A nanobody against hydrogenase maturation factor HypA

The nanobody covers a patch of HypA, from the Terrabacteria group, formed by the chain's N-terminus, the helix that follows it and one face of a second helix. The patch mixes hydrocarbon and aromatic side chains with polar and charged ones. All structures and binding changes here are computational predictions, not observations.

Target: MHELSIAKSLIELACGEAEKVDRAVEAVHIKVGAMSGVVPETLVYAYEFVSQGTILEGSRLIIEDVPVTIFCQPCGKLQELSGIQSFACPECGAVSSDLRAGRELEITALEVACAAGDRG

Starting nanobody: QVQLQESGGGLVQAGGSLRLSCAASGSTSSIYLMGWYRQAPGKQREFVAISDDDDTHLAGSVKGRFTISRDNAKNTVYLQMNSLEPEDTAVYYCNVFTREGTYWGQGTQVTVSA

Structure prediction before any mutation:
């Protein structure tokens, strides 16, 4: 999955949501999981160009990076991982395949201006 | 460090075609996006086209007339410009977005005569 294709999909979805709001959109907020395969900086750069000529032109893309969270059976609890190179519990070392977070790629909010015409 | 070498610009009559090339060299393993911008006299530099490994996006003003393509083995991006119009006259700049930052070529002149 490549950032340009992702940016196009996000713009399409965000435009659909923006048409429901009678206000100019200043920013689009998304969650991007560490396991999504997305390079956040590249996605922000691509967004700038794909948004041109749409109702989102001039808006910012705000990315929340979501780390991988596993359920560790021996510890009996959720464990947040610092990377994606290993799915071993940081406390006990047990490898887990039970991923509870880290695959996100979703719009979470639209940040809007005072009036629809403020964005020009 | 990435170096960019543009070629293919020139003078063409309206309705004609040109193909621009931009070869990247140096630390090319970190290139994420390659693209083209242009700047007409007295105007701001504007986006023309961008490409990643498999996908492309073109500015609305050139969609249907221009095509961007990329040869990843040669780290080269191309801009095929068809049905050229006098308003396409500009200096065309190659651009790459990398892990280390953004790099620009020196530009190549495209002149479209009526």
């Amino acid at each position: 999955m490549h950032e340009l294709s992702i940016a196009k999909s996000l713009i399409e979805l965000a435009c659909g949501e923006a048409e429901k709001v009678d206000r100019a959109v200043e920013a689009v907020h998304i969650k991007v999981g560490a396991m999504s395969g997305v390079v956040p900086e590249t996605l922000v750069y691509a967004y700038e160009f794909v948004s041109q000529g749409t109702i989102l032109e001039g808006s910012r893309l705000i990315i929340e990076d979501v780390p991988v969270t596993i359920f560790c059976q021996p510890c009996g609890k959720l464990q947040e991982l610092s990377g994606i190179q290993s799915f071993a519990c940081p406390e006990c070392g047990a490898v887990s395949s039970d991923l509870r977070a880290g695959r996100e790629l979703e719009i979470t909010a639209l940040e809007v201006a005072c009036a629809a015409g403020d964005r020009g | 460090q990435v170096q960019l070498q543009e070629s293919g610009g020139g003078l063409v009559q309206a309705g004609g075609s040109l193909r621009l090339s931009c070869a990247a060299s140096g630390s090319t393993s970190s290139i994420y996006l390659m693209g083209w911008y242009r700047q007409a006299p007295g105007k701001q530099r504007e986006f023309v086209a961008i490409s990643d490994d498999d996908d492309t996006h073109l500015a609305g003003s050139v969609k249907g007339r221009f095509t961007i393509s990329r040869d990843n083995a040669k780290n080269t991006v191309y801009l095929q410009m068809n049905s050229l119009e006098p308003e396409d006259t500009a200096v065309y700049y190659c651009n790459v977005f990398t892990r280390e930052g953004t790099y620009w070529g020196q530009g190549t002149q495209v002149t479209v005569s009526a």

Residues are numbered sequentially along each chain, without an antibody numbering scheme. Every swap is in the binder. Each round modifies the reference, meaning the best design so far, and is compared with it.

Q: Does the I50G variant hold on to the target more tightly?

A: Seemingly not; its predicted grip is far looser, and the starting design stays the reference. Binder I50, in CDR2, rests against target L4, Y45 and F49, bridging the two helices. Glycine has no side chain to fill that hydrophobic space, which probably explains why the variant finds no reliable placement.

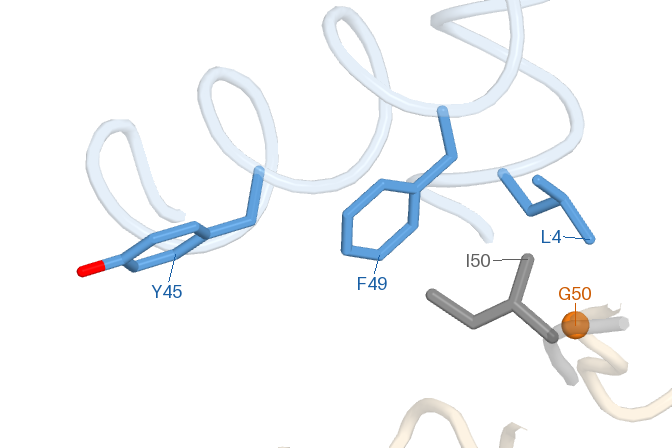
I50G near target L4, Y45 and F49, with the old side chain gray, the new one orange and target residues blue. Only one of the repeated predictions is pictured each time, with dashes for its possible hydrogen bonds; a bond that most other predictions lack is treated as absent in the text.

Q: Is binding better after D52L, or not?

A: Not better. It is predicted to be far worse, so the swap is dropped. Binder D52, in CDR2, touches target L4 and hydrogen-bonds to its backbone. Leucine is similar in size but its side chain cannot make that bond, a likely reason the modelled complex becomes uncertain.

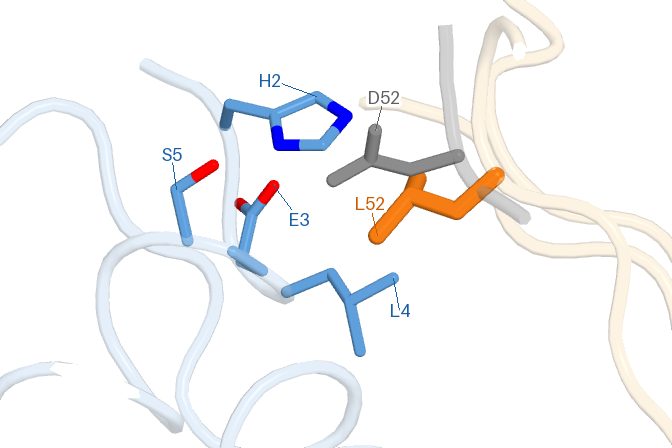
D52L beside target H2, E3, L4 and S5.

Q: Does Y32T/D52E/D55G render the binder less effective?

A: Yes, far less in the model, and the reference stands. Binder Y32, in CDR1, lies against target V39 and T42, while D55, in CDR2, touches target L4, hydrogen-bonds to S5 and forms a salt bridge with K8. The swaps shrink the first, strip the second and lengthen D52. No dependable complex emerges, and the blame cannot be divided.

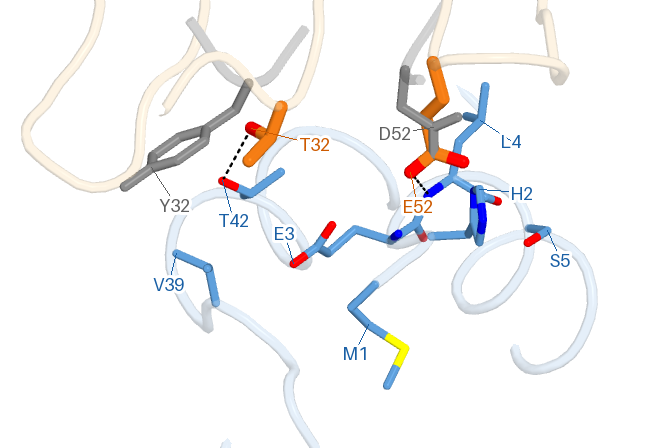
D52E and Y32T with target M1 to S5, V39 and T42.

Q: Does L33Q/D53S/F97N compromise recognition of the target?

A: Yes, predicted recognition suffers badly, and the swaps are discarded. Binder L33 (CDR1) and F97 (CDR3) both cover target T42 and Y45, with F97 also reaching E41; D53 (CDR2) has no lasting contact. The variant cannot be placed with confidence, plausibly because polar amides replace hydrophobic cover on this helix.

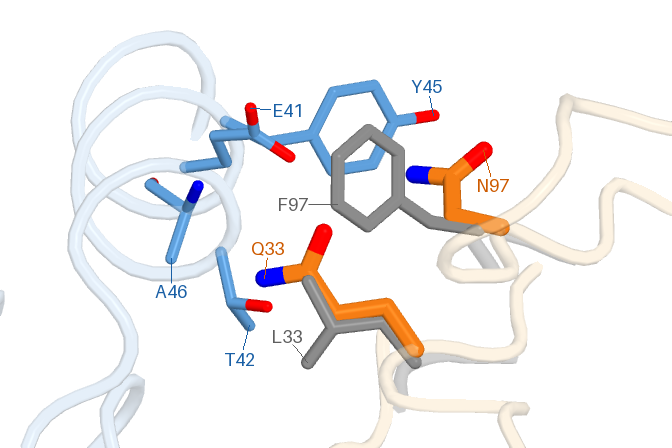
L33Q and F97N, laid onto the earlier design's pose, with target E41, T42, Y45 and A46.

Q: How does the D53N variant stack up against the reference?

A: Roughly level in predicted binding, so it is not adopted. Neither aspartate nor asparagine at binder position 53 steadily engages the target, which suggests the charge there matters little.

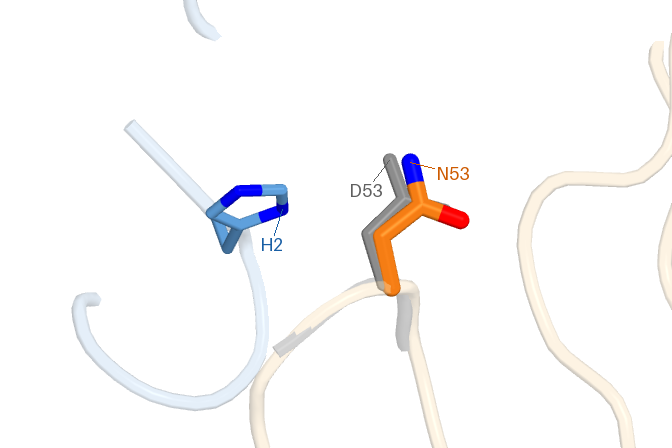
D53N near target H2.

Q: Does the L33F variant grip the target more tightly?

A: Seemingly yes; it is predicted to bind better and becomes the reference. Binder F33 keeps leucine's contacts with target T42 and Y45 and also reaches E3. The larger, flat ring probably fills the space between the helices more fully. The gain comes even though binder Y32 leaves target V39, binder F97 leaves target E41 and binder D55 loses its bond to target S5.

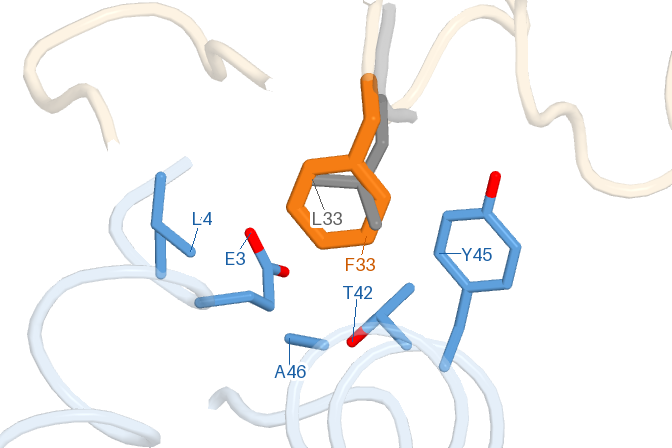
L33F among target E3, L4, T42, Y45 and A46.

Q: Is binding better after D53E, or not?

A: Not better; computed binding is about the same, and D53 stays. Either acid only grazes target M1, so extra length seems to offer little. Binder D55 regains its hydrogen bond to target S5 without evident benefit.

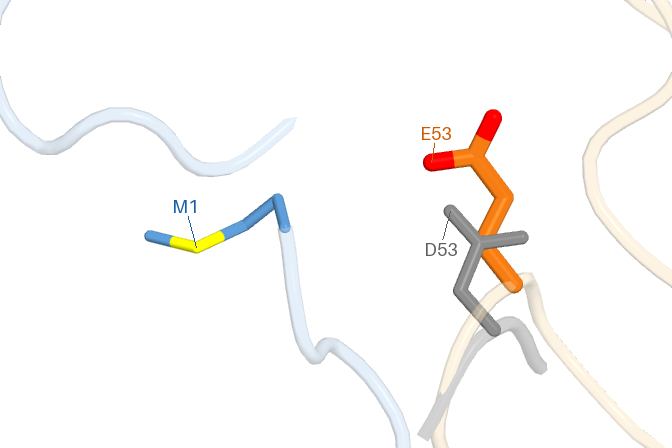
D53E near target M1.

Q: Does I50F/H57Y/F97A make the binder less effective?

A: Yes, the prediction is far poorer, and the reference is unchanged. Binder H57, in CDR2, touches target L4, K8, F49 and V50 and hydrogen-bonds to the F49 backbone. Larger rings at 50 and 57 may crowd this area, while alanine at 97 withdraws cover from target T42 and Y45. With no trustworthy model of the complex, these remain guesses.

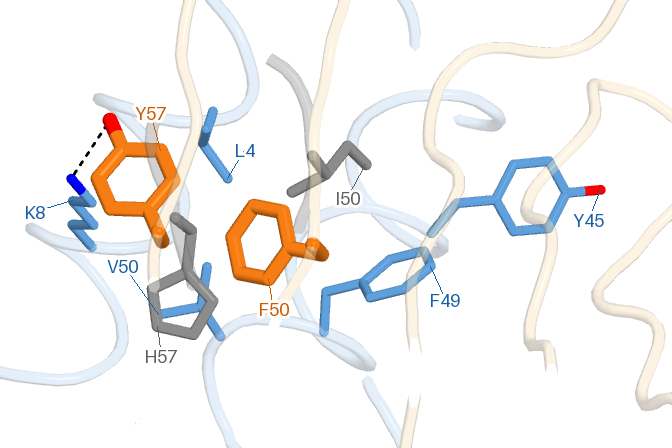
H57Y and I50F with target L4, K8, Y45, F49 and V50.

Q: Does H57F compromise recognition?

A: No, predicted recognition is essentially unaffected, and H57 stays. Phenylalanine still meets target F49 and V50 but gives up the backbone bond and the contacts with L4 and K8. Binder F33 gains target A46, binder D52 bonds to the target's E3 backbone, and the binder's framework Y37 loses its bond to target Y45. These changes may simply cancel.

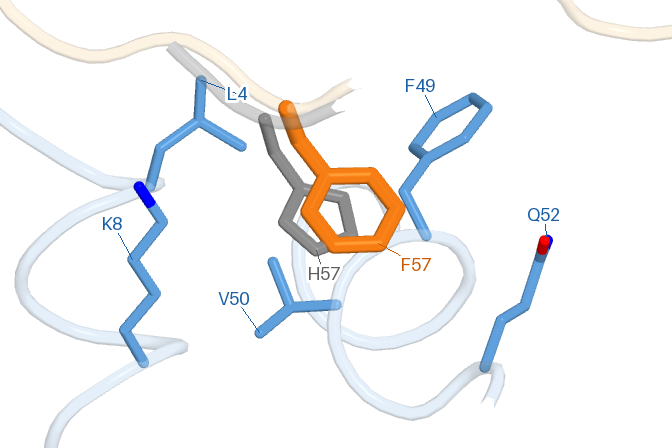
H57F with target L4, K8, F49, V50 and Q52.

Q: How does Y32L compare with the reference on binding?

A: It falls behind in the prediction and is set aside. Binder Y32 now spans target M1 and T42, whereas leucine reaches only M1, and binder F97 also loses T42. The tyrosine's greater reach appears to help keep that part of the helix covered.

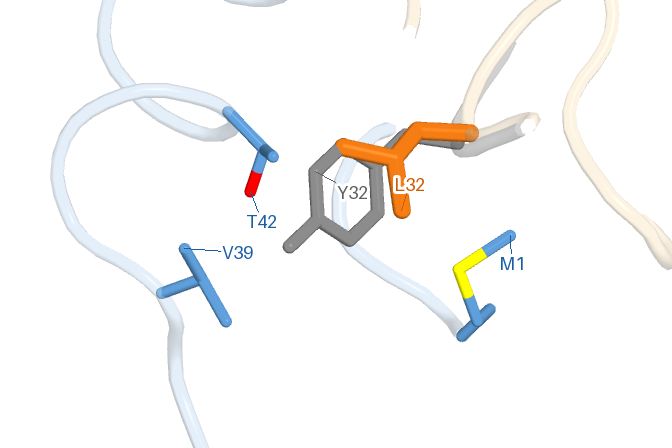
Y32L with target M1, V39 and T42.

Q: Does the D52E/D54Y/F97T variant hold the target more tightly?

A: Seemingly not; its modelled grip weakens greatly, and the reference stands. Binder E52 keeps the bond to the target's L4 backbone and adds one to the E3 backbone, though like D52 it sits near E3's negative charge. In CDR2, Y54 loses the hydrogen bond and contact that D54 makes with target H2. Binder T97 keeps target Y45 but loses T42, and binder Y32 and I50 slip off target M1 and Y45, respectively. The scattered losses apparently outweigh the gains, which include a bond from binder D55 to the target's S5 backbone.

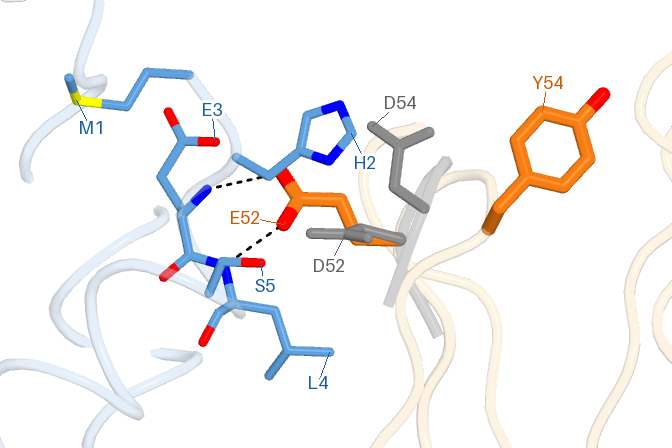
D52E and D54Y with target M1 to S5.

Q: Is binding better after I50V/D52N/F97Y, or not?

A: No, it is predicted to be worse, and nothing is carried forward. The binder's shorter V50 loses target Y45. Its N52 removes the charge repulsion with target E3 but also loses the bond to the L4 backbone. Its Y97 keeps target T42 and Y45 and adds a bond to the E41 backbone, while its Y37 lets go of target Y45 and F49. Thinner hydrophobic contact and the lost bonds are plausible causes, though none is isolated.

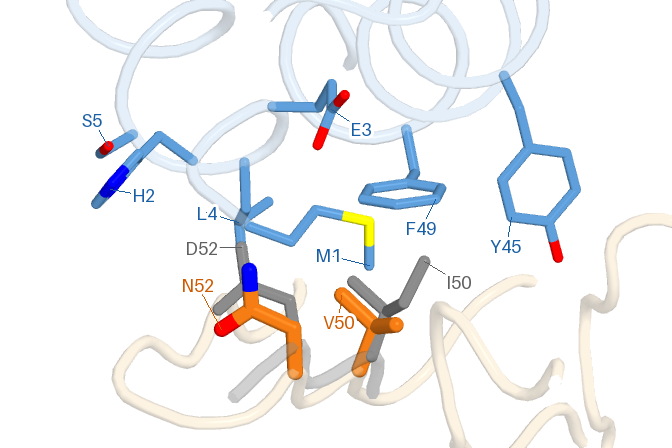
D52N and I50V with target M1 to S5, Y45 and F49.

Q: Does F33I/T56V/F97I render the binder less effective?

A: Yes, much less by computation, so the reference holds. Binder T56, in CDR2, bonds to target K8 through its backbone, which valine could also do. Suspicion therefore falls on replacing both rings over target T42 and Y45 with branched side chains, but the complex is too uncertain to confirm this.

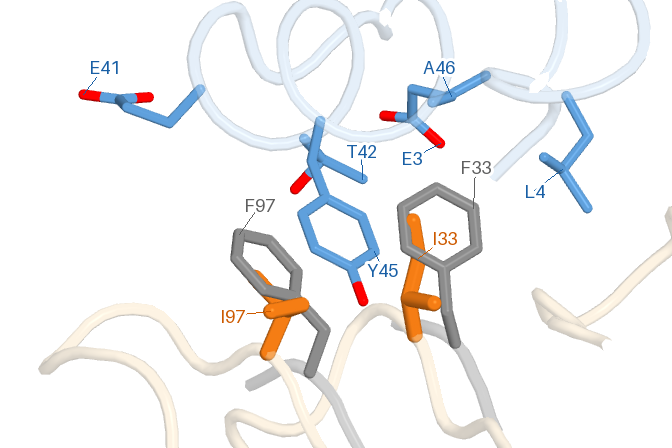
F33I and F97I with target E3, L4, E41, T42, Y45 and A46.

Q: Does D53G compromise recognition?

A: No, modelled recognition is about the same, and D53 is retained. Glycine gives up a faint touch on target M1. Nearby, binder D54 trades its bond to target H2 for one to the M1 backbone, and binder D52 gains contact with target M1 and a bond to the E3 backbone. The loop seems able to adjust without a side chain at 53.

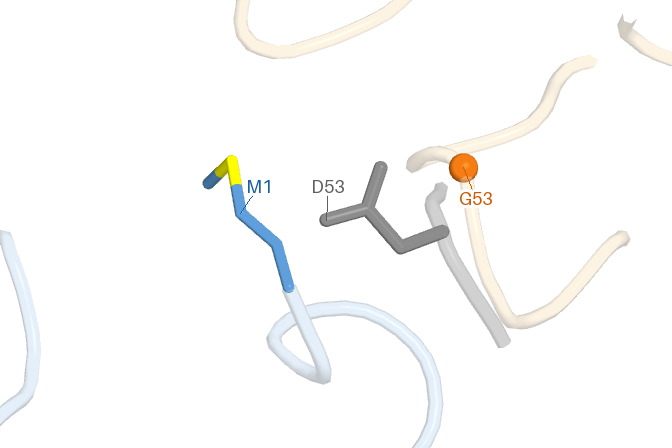
D53G near target M1.

Q: How does T56W/H57F/F97Y stack up against the reference?

A: Ahead of it in predicted binding, so all three swaps enter the reference. Binder W56 keeps the backbone bond to target K8, F57 rests on target F49 and V50, and Y97 keeps target Y45 but leaves T42. Binder F33 gains target A46, and binder D52 and D55 gain bonds to the target's E3 backbone and S5, respectively. Against that, binder Y37 and N95 (CDR3) lose their bonds to target Y45, and Y37 also leaves F49. H57F alone is neutral, so the gain presumably needs another swap or the combination; the contacts do not say which.

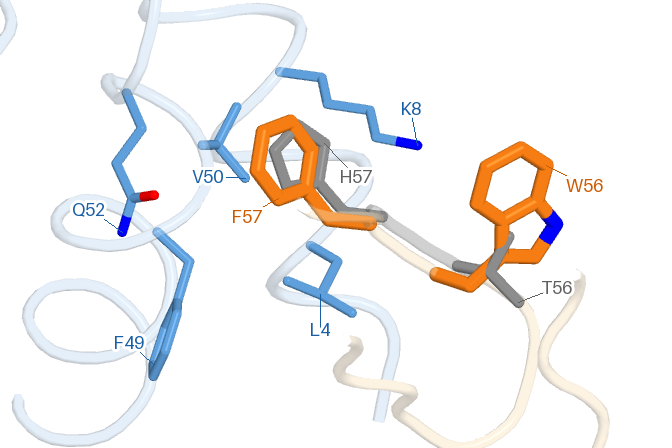
H57F and T56W with target L4, K8, F49, V50 and Q52.

Q: Does the Y32N/D52Y/D54V variant hold on more tightly?

A: Seemingly not; the predicted grip is far weaker, and the swaps are dropped. Binder Y32 touches target M1 and T42, D52 bonds to the target's E3 and L4 backbone, and D54 touches target H2. Altering all three may unseat the target's N-terminus, though the model offers no firm arrangement to inspect.

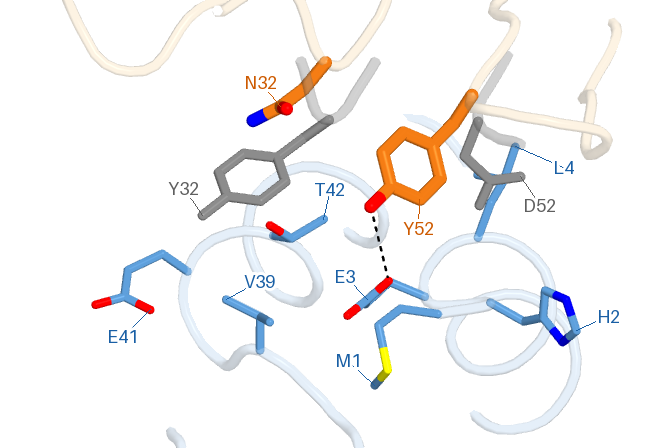
D52Y and Y32N with target M1 to L4, V39, E41 and T42.

Q: Is binding better after D52N/D55Y/Y97W, or not?

A: No, it is computed to be far worse, leaving the reference in place. Tyrosine cannot reproduce binder D55's salt bridge with target K8, asparagine may weaken position 52's backbone bonds, and tryptophan adds bulk against target Y45. Any of these could contribute, and the variant's placement is unresolved.

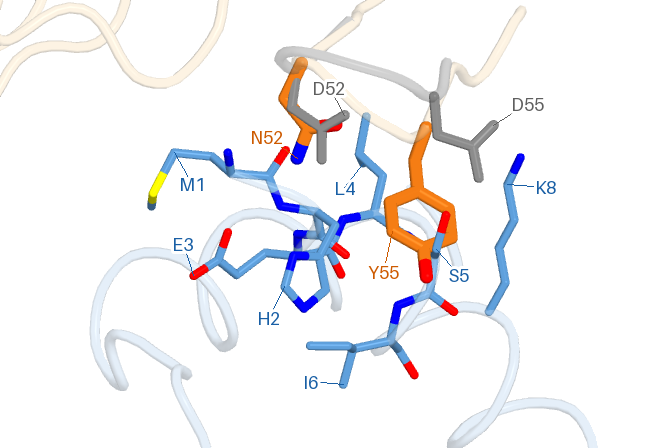
D52N and D55Y, laid onto the earlier design's pose, with target M1 to I6 and K8.

Q: Does I50A make the binder less effective?

A: Yes, it is predicted to be less effective, and I50 stays. Alanine touches target F49 but no longer L4 or Y45, and binder D52 loses its bond to the target's E3 backbone. Binder F57, N95 and Y97 pick up target K8, Y45 and T42, respectively, without making up the difference. As with glycine, an underfilled hydrophobic space is the likely cause.

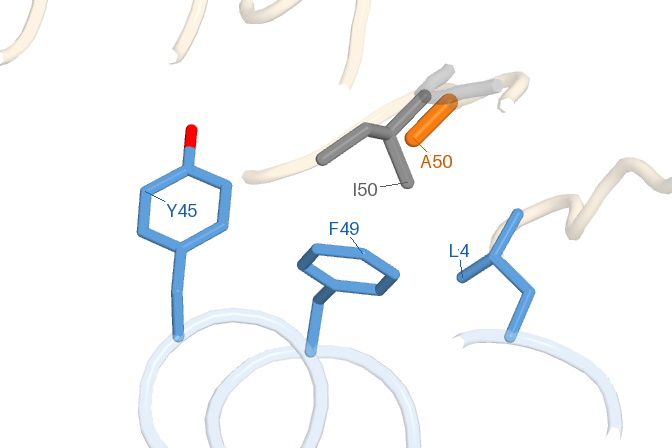
I50A with target L4, Y45 and F49.

Q: Does F33H/D53V/F57V compromise recognition?

A: Yes, severely in the prediction, and the reference is kept. The binder's more polar H33 retains target L4 and Y45 but loses T42 and A46. Its V57 keeps target F49 and trades V50 for L4. Its V53, like D53 in this reference, touches target M1 and bonds to its backbone. Since position 53 tolerates other swaps, the changes at 33 and 57 are the likelier causes.

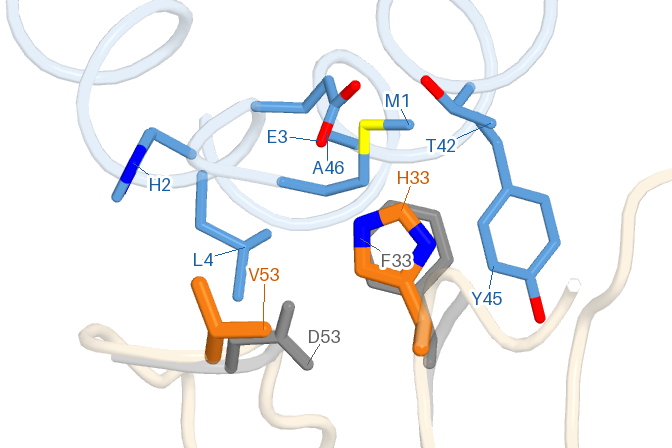
F33H and D53V with target M1 to L4, T42, Y45 and A46.

The best design overall carries L33F/T56W/H57F/F97Y. It is predicted to bind far better than the start, with moderate confidence in the modelled interface.

Final nanobody: QVQLQESGGGLVQAGGSLRLSCAASGSTSSIYFMGWYRQAPGKQREFVAISDDDDWFLAGSVKGRFTISRDNAKNTVYLQMNSLEPEDTAVYYCNVYTREGTYWGQGTQVTVSA

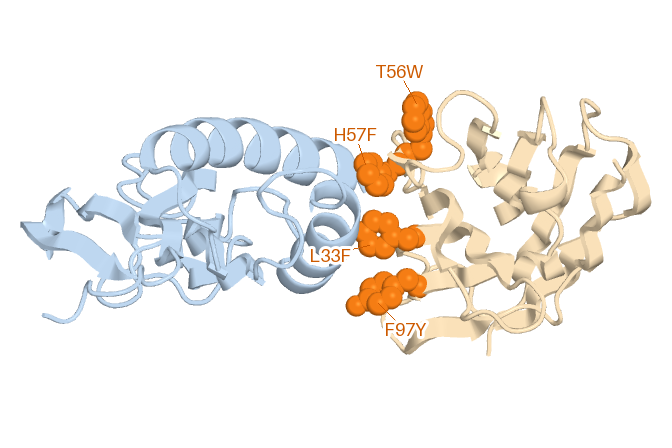
The final complex, with the target pale blue, the binder pale orange and side chains that differ from the start as orange spheres.

The predictions favor full hydrophobic cover of target L4, T42, Y45, A46 and F49. On the binder, that means phenylalanine at 33, isoleucine at 50 and tyrosine at 32, with framework F47 beside target F49. Rings at 57 and 97 meet target F49/V50 and Y45, respectively; the best design pairs phenylalanine and tyrosine there with W56, although their separate contributions are unknown.

At the target's N-terminal end, the predictions favor short polar partners. Binder D52 bonds to the backbone despite the nearby charge of target E3, and no variant replacing it matches its reference. Binder D54 beside target H2 and D55 opposite target S5 and K8 also look worth keeping, though they are only changed alongside other swaps. Position 53 is permissive, and the bonds from binder Y37 and N95 to target Y45 appear dispensable.

The computed results argue against shrinking binder I50, putting leucine at 32 or 52, and combinations that place small or polar non-aromatic side chains at 33 or 97.